The target is a site-specific DNA-methyltransferase.

Target sequence: MSGGFAAFNTITDIILKYDPGQKKPAAKSKAKKASADASTYEPISSVWEGQDGELLEVMLKFYATIPPEPILDSTYNGGRFWKGSTRDVVSMDIDPQYKPMIVGDNRKMKGVQSARFGVVVYDPPHVGPQGRDKSRKRFDVDFGATMECGGNQDWNLSYLYPPFLKQAKRVLKPNGLLLAKITDMVNNHKSKWPHCDFMRMAEEAGFTVCDLIVKVRKGPMVSTKWKKAHHARKRHCFWIVCRNGDACEG

Starting binder: MSEEERKKEFEKLGKEFEKAFAEAADFVLAGKDASSEEAKEKVRKLRELSDKVNDVAVDSPELEKKFDKPSQAAAQLIYIVERLAAQ

Computed backbone of the complex, before any changes:
């Protein structure tokens, strides 16, 4: 005979296995919404030369299949992405000096409602505490002291990305977007390709990874003193587009 | 909050969450009208409790693990009810 635990577990199993596919909303049969989208369609390139804020706007227009606002910027850092923007952005940062609307850890998102946002934006700081700049203030603020103790990229990524991804999935609306800027890092040569790890971990968290967009700087940029490089230090970063849903089209 | 207080609060909210989950699940499993005002209220309550349990659980690895599957199921249930309501 099932008790409260057994009955509850049975219901959760049924819900997790429930296939909503046969009863999908007929989004394309809503002609007014579809015609507005068609009138503003612009193709997107997988390579971007320009500012992050411009690229974010292009991605919002191209990928969103539900209203994108409100947007959570989970790594506000003073709001550089939103200069001149009229978007409805809720700002979060662990560091109160940036005066975000929410001072909090994006791996916990205390006080943040489930299914609230159409888009979550994520631009985590570099991992790799053996870097040349070991500013204690920066690491204490961004990660807390424990991330400084992690030391190598594999340990930091397991501590950093999965708990964030769980919270991002909770606070995103169904079919919402996670837009993540993940940069190659030069560390003591143990990089495990953080962009690859993020995409894998996002799929494990239940996101569909839709695209990787390569943001590049124009031309080679070097200091006024040339140094022989033994590594391909690319002048690029990646924007990873994830859908909170089963398919990239929603 | 002490670990004992956190555990007591988690158990209290967890019981409320289970009731809210079951009531919302009727709109999927018992064929109740998902577009009704009742469905909207049951979904709202389930979201509220899910958020409250999350806020208590995330500071404890043990409690976070216990809530992991229930929280995923609640997100899925809300998705299903809202999708049925849009039909």

All structures and effects on binding here are computed, not measured, and may be mistaken.

## Trial 1: N54E

N54E is predicted to weaken binding greatly against the starting design, the first reference. On binder helix 2, N54 hydrogen-bonds to target Q167 and the K108 backbone and rests against target R170. The variant has no reliable pose. Glutamate is longer and cannot donate a hydrogen bond, which probably breaks this arrangement.

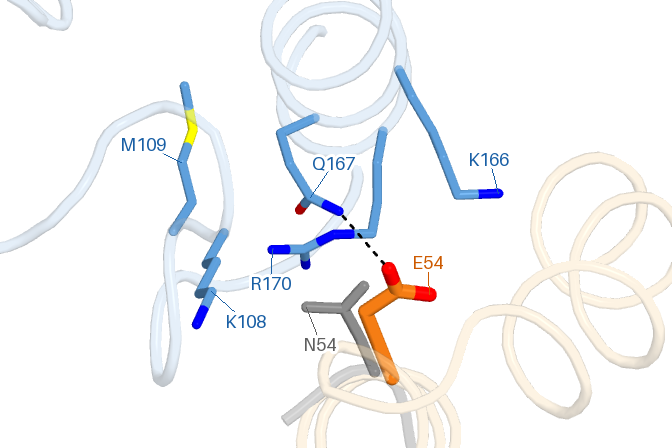
N54E, with the old side chain in gray, the new in orange, and target K108, M109, K166, Q167 and R170 in blue. These views use one predicted model apiece and draw its polar contacts as dashes; a bond that most other predictions lack is treated as absent in the text.

## Trial 2: F17L

F17L, on helix 1, is predicted to strengthen binding and becomes the reference. Both side chains lie against target F8, but the pose shifts. Binder E18 gains hydrogen bonds to the target backbone at A6 and A7, while binder F21 and L29 leave target I15 and binder K69 loses its salt bridge to target D13. The smaller leucine may let the helix settle more favorably.

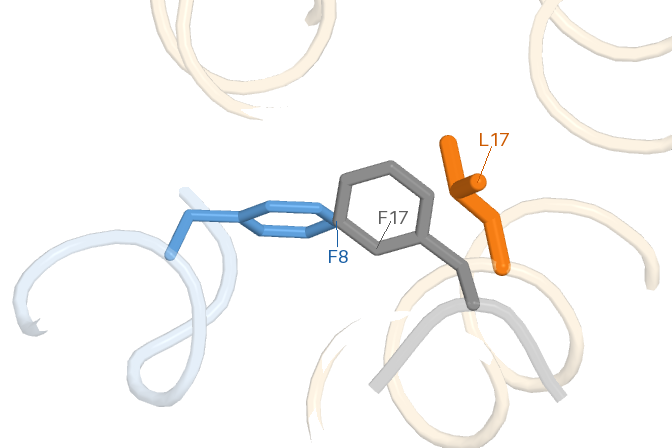
F17L beside target F8.

## Trial 3: K15E and D59Y

Together, K15E and D59Y are predicted to weaken binding sharply. Position 15 on helix 1 only grazes target F5 either way. Binder loop residue D59 forms salt bridges with target K108 and K110, which tyrosine scarcely reaches, and binder V58 also loses contact with K110. Lost charge pairing is the likelier cause, though the changes are not separated.

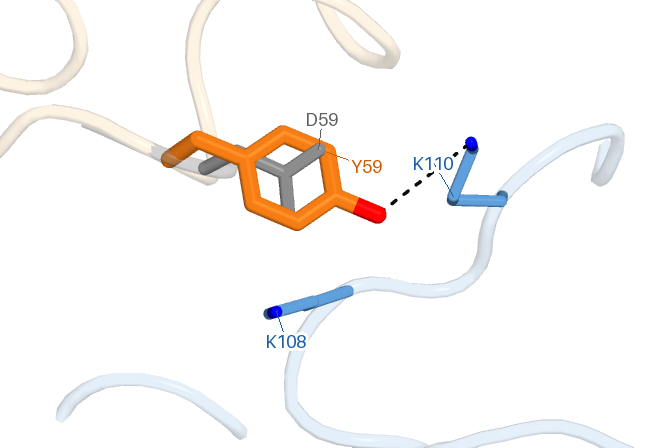
D59Y with target K108 and K110.

## Trial 4: E11V

With E11V, binding is predicted to weaken considerably. E11 on helix 1 hydrogen-bonds to the backbone of target M1, and the variant cannot be placed with confidence. Valine's side chain cannot make that bond and is less suited to a helix, either of which could matter.

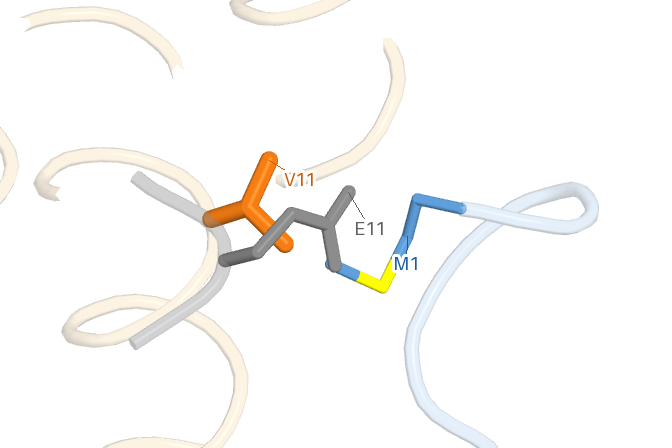
E11V laid onto the reference pose, near target M1.

## Trial 5: A73L and Y79F

A73L and Y79F, both on helix 3, leave predicted binding about the same and are not kept. Leucine touches target F8 and I11 just as alanine does, while F79 loses the tyrosine's steady contact with target P174. Binder R47 also loses its hydrogen bonds to the target backbone, and binder D51 gains packing against target S114. The effects may be small or may cancel.

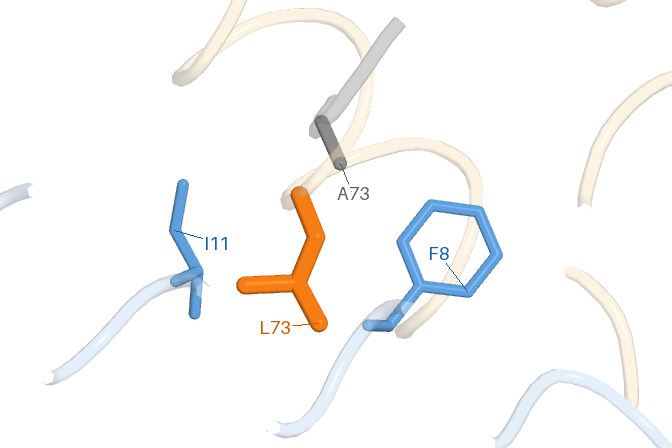
A73L with target F8 and I11.

## Trial 6: R47D

R47D is predicted to weaken binding severely. From helix 2, R47 hydrogen-bonds to the backbone of target S114 and A115; with aspartate, no dependable pose emerges. A short, acidic side chain presumably cannot replace a long hydrogen-bond donor facing backbone carbonyls.

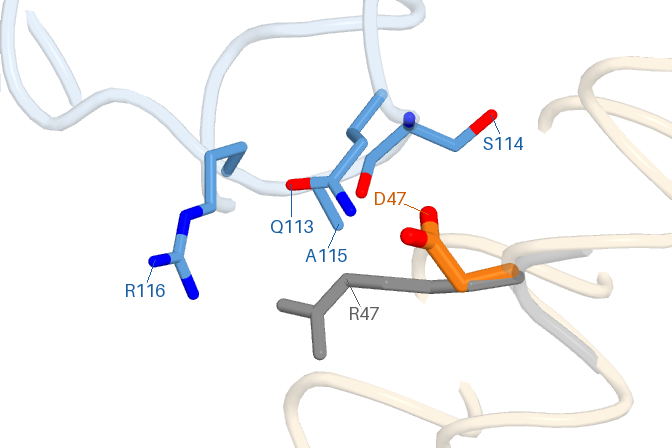
R47D laid onto the reference pose, with target Q113, S114, A115 and R116.

## Trial 7: A22I and P70Y

The pair A22I and P70Y is predicted to weaken binding by a wide margin. In the reference, A22 on helix 1 just brushes target A7, and P70 on helix 3 sits against target F5 and F8. The variant's placement is uncertain. Both changes add bulk and could crowd the target, but neither can be singled out.

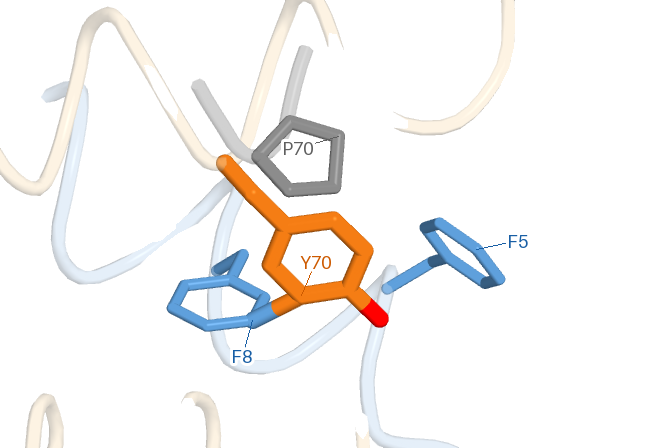
P70Y with target F5 and F8.

## Trial 8: N54E and Q72H

Combining N54E with Q72H is predicted to weaken binding greatly. Binder N54 now hydrogen-bonds to target R170 as well as Q167 and the K108 backbone, while Q72 on helix 3 leans on target K169. The variant gives no trustworthy pose. Trial 1 suggests that N54E could account for this alone, so the effect of Q72H remains unknown.

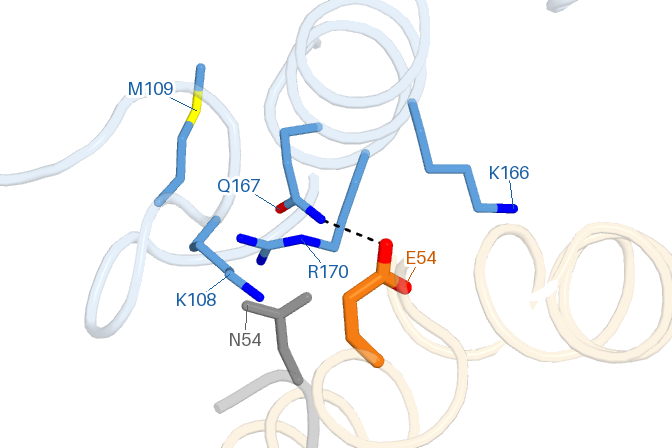
N54E among target K108, M109, K166, Q167 and R170.

## Trial 9: E11L

Binding is predicted to weaken markedly with E11L, falling far below the reference. Leucine cannot reproduce the hydrogen bond from binder E11 to the target M1 backbone, and the pose is unresolved. Since leucine suits a helix yet fares like valine, losing the polar, charged group is the more plausible explanation for both.

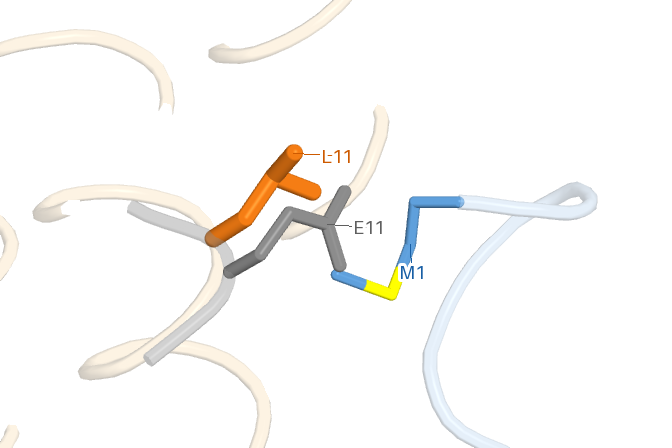
E11L laid onto the reference pose, near target M1.

## Trial 10: A22P

A22P is predicted to strengthen binding and is carried forward. Where alanine only skims target A7, proline packs against target I11. The pose shifts: binder F67 meets target F5, and binder K69 touches target T12 and pairs again with D13. In exchange, binder F21 leaves target A7, and binder V28 and S50 lose hydrogen bonds to target Y18 and S114, respectively. Proline usually disturbs a helix, and here may reshape helix 1 usefully.

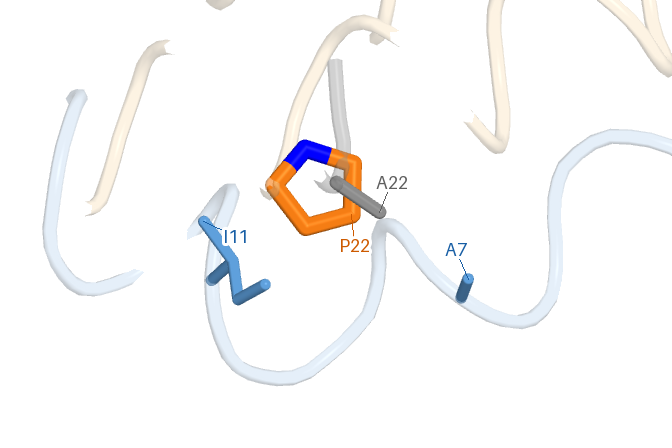
A22P with target A7 and I11.

## Trial 11: Q87M

Q87M, at the binder's C-terminus, is predicted to weaken binding drastically. Q87 makes only glancing contact with target K23, yet the methionine variant has no reliable placement. The contacts do not explain so large an effect.

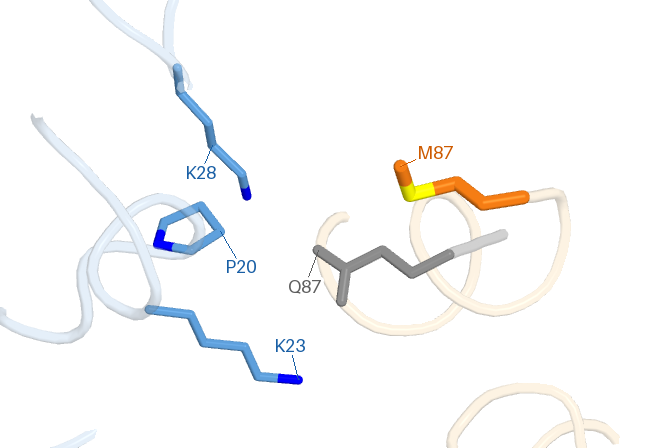
Q87M laid onto the reference pose, with target P20, K23 and K28.

## Trial 12: Y79F

On its own, Y79F is predicted to weaken binding. Binder Y79 lies against target P20, K173 and P174. Phenylalanine keeps both prolines but loses K173, although binder Q87 gains contact with target K23. The hydroxyl may help seat the ring. The neutral outcome of trial 5 could reflect the accompanying A73L or the different reference.

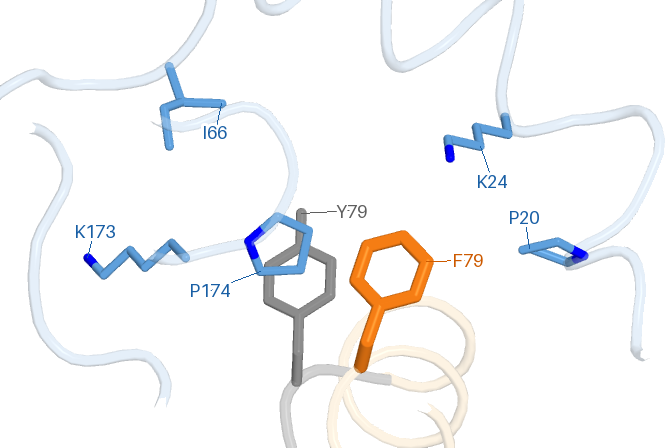
Y79F with target P20, K24, I66, K173 and P174.

## Trial 13: D55E

Lengthening an acid on helix 2 with D55E is predicted to weaken binding. Either residue touches target K110 and hydrogen-bonds to the target G111 backbone, but binder V58 loses its contact with K110. The extra methylene may disturb the close fit against this target loop.

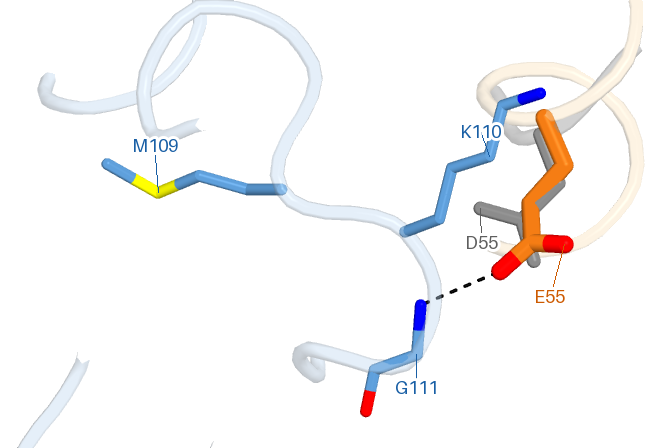
D55E with target M109, K110 and G111.

## Trial 14: P22A and D51T

P22A with D51T is predicted to strengthen binding, giving a new reference. Restoring alanine gives up the proline's contact with target I11, and the contact exchanges of trial 10 reverse. On helix 2, T51 keeps aspartate's contact with target Q113 and its hydrogen bond to the S114 backbone. It loses the bond to the S114 side chain and the salt bridge to target R170, but gains packing against target G111.

This design differs from the trial 2 reference only by D51T and outranks the design that displaced it, so threonine earns credit. Its compact, branched shape may fit this loop better.

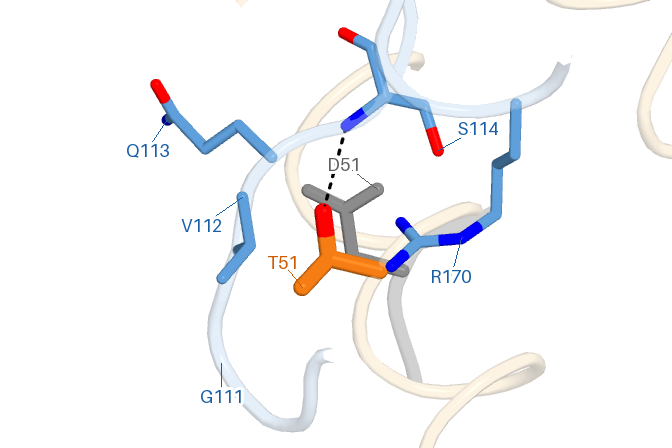
D51T with target G111, V112, Q113, S114 and R170.

## Trial 15: K15S

K15S leaves predicted binding essentially unchanged, so the reference stays. Lysine and serine alike hardly reach target F5, and binder P70 gains contact with it to no evident benefit. Position 15 appears peripheral.

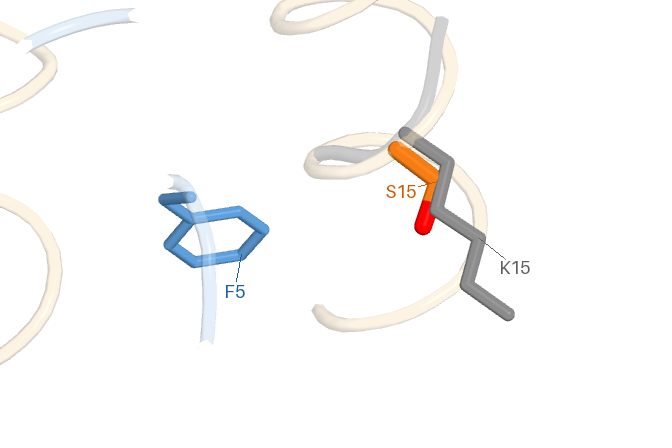
K15S near target F5.

## Trial 16: P70T

P70T is predicted to weaken binding steeply. Binder P70 rests on target F8, and the threonine variant has no well-defined pose. Proline's nonpolar ring, or the backbone shape it imposes on helix 3, may be needed here, which would also fit trial 7.

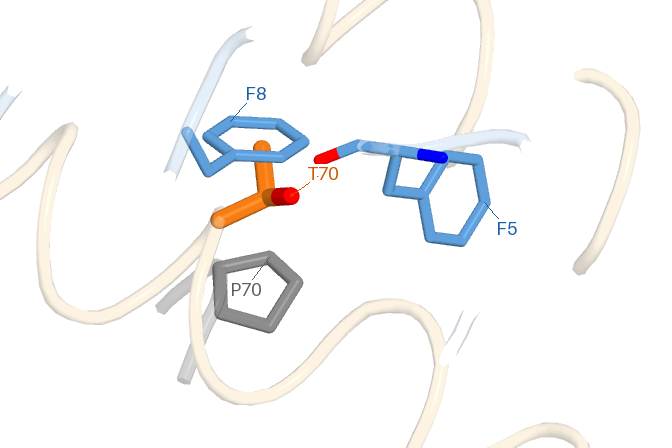
P70T laid onto the reference pose, with target F5 and F8.

## Trial 17: E64M

E64M, on helix 3, is predicted to strengthen binding and is kept. Both residues lie against target K166, so the contacts alone do not explain the gain. Methionine may better suit the lysine's hydrocarbon stem, while binder D68 pairs with its charge.

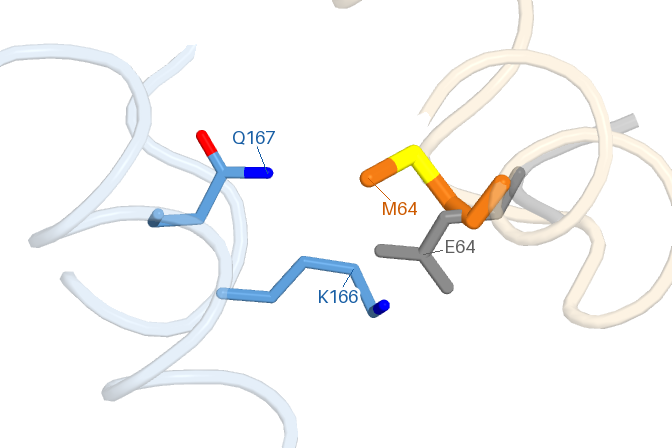
E64M with target K166 and Q167.

## Final design

The best design carries F17L, D51T and E64M. It is predicted to bind far more strongly than the start, and its interface is modelled with confidence.

Final sequence: MSEEERKKEFEKLGKELEKAFAEAADFVLAGKDASSEEAKEKVRKLRELSTKVNDVAVDSPELMKKFDKPSQAAAQLIYIVERLAAQ

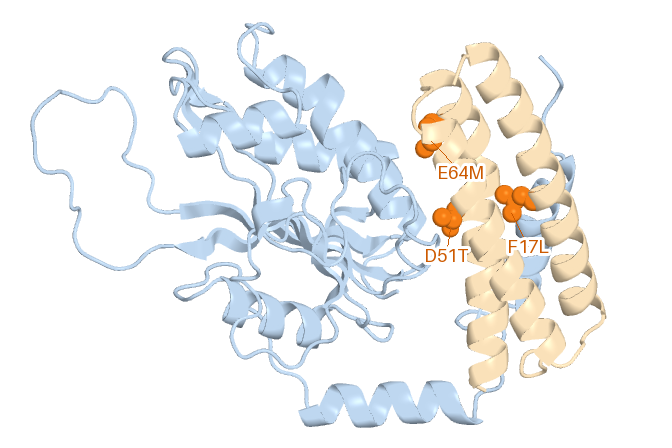
The whole final complex, with the target in pale blue, the binder in pale orange, and the side chains changed by F17L, D51T and E64M as orange spheres.

## What this target wants

The predictions favor nonpolar cover for target F5, F8, I11, I14, I15 and Y18, supplied largely by binder L17, F21, V28, L29, P70, A73, L77 and I80. Leucine is preferred to phenylalanine at 17, and proline is best retained at 70. Binder E11 and E18 add hydrogen bonds to the target's N-terminal backbone.

Along the target loop from K108 to A115, they favor closely fitted polar side chains on the binder: a long donor at R47, threonine at 51, a neutral amide at N54, a short acid at D55 and, probably, an acid at 59 for the target's lysines. Elsewhere, they prefer methionine at 64 against target K166 and tyrosine at 79 against target P174.

The predictions argue against acids at binder positions 47 and 54, nonpolar residues at 11, a longer acid at 55 and, for unclear reasons, methionine at 87.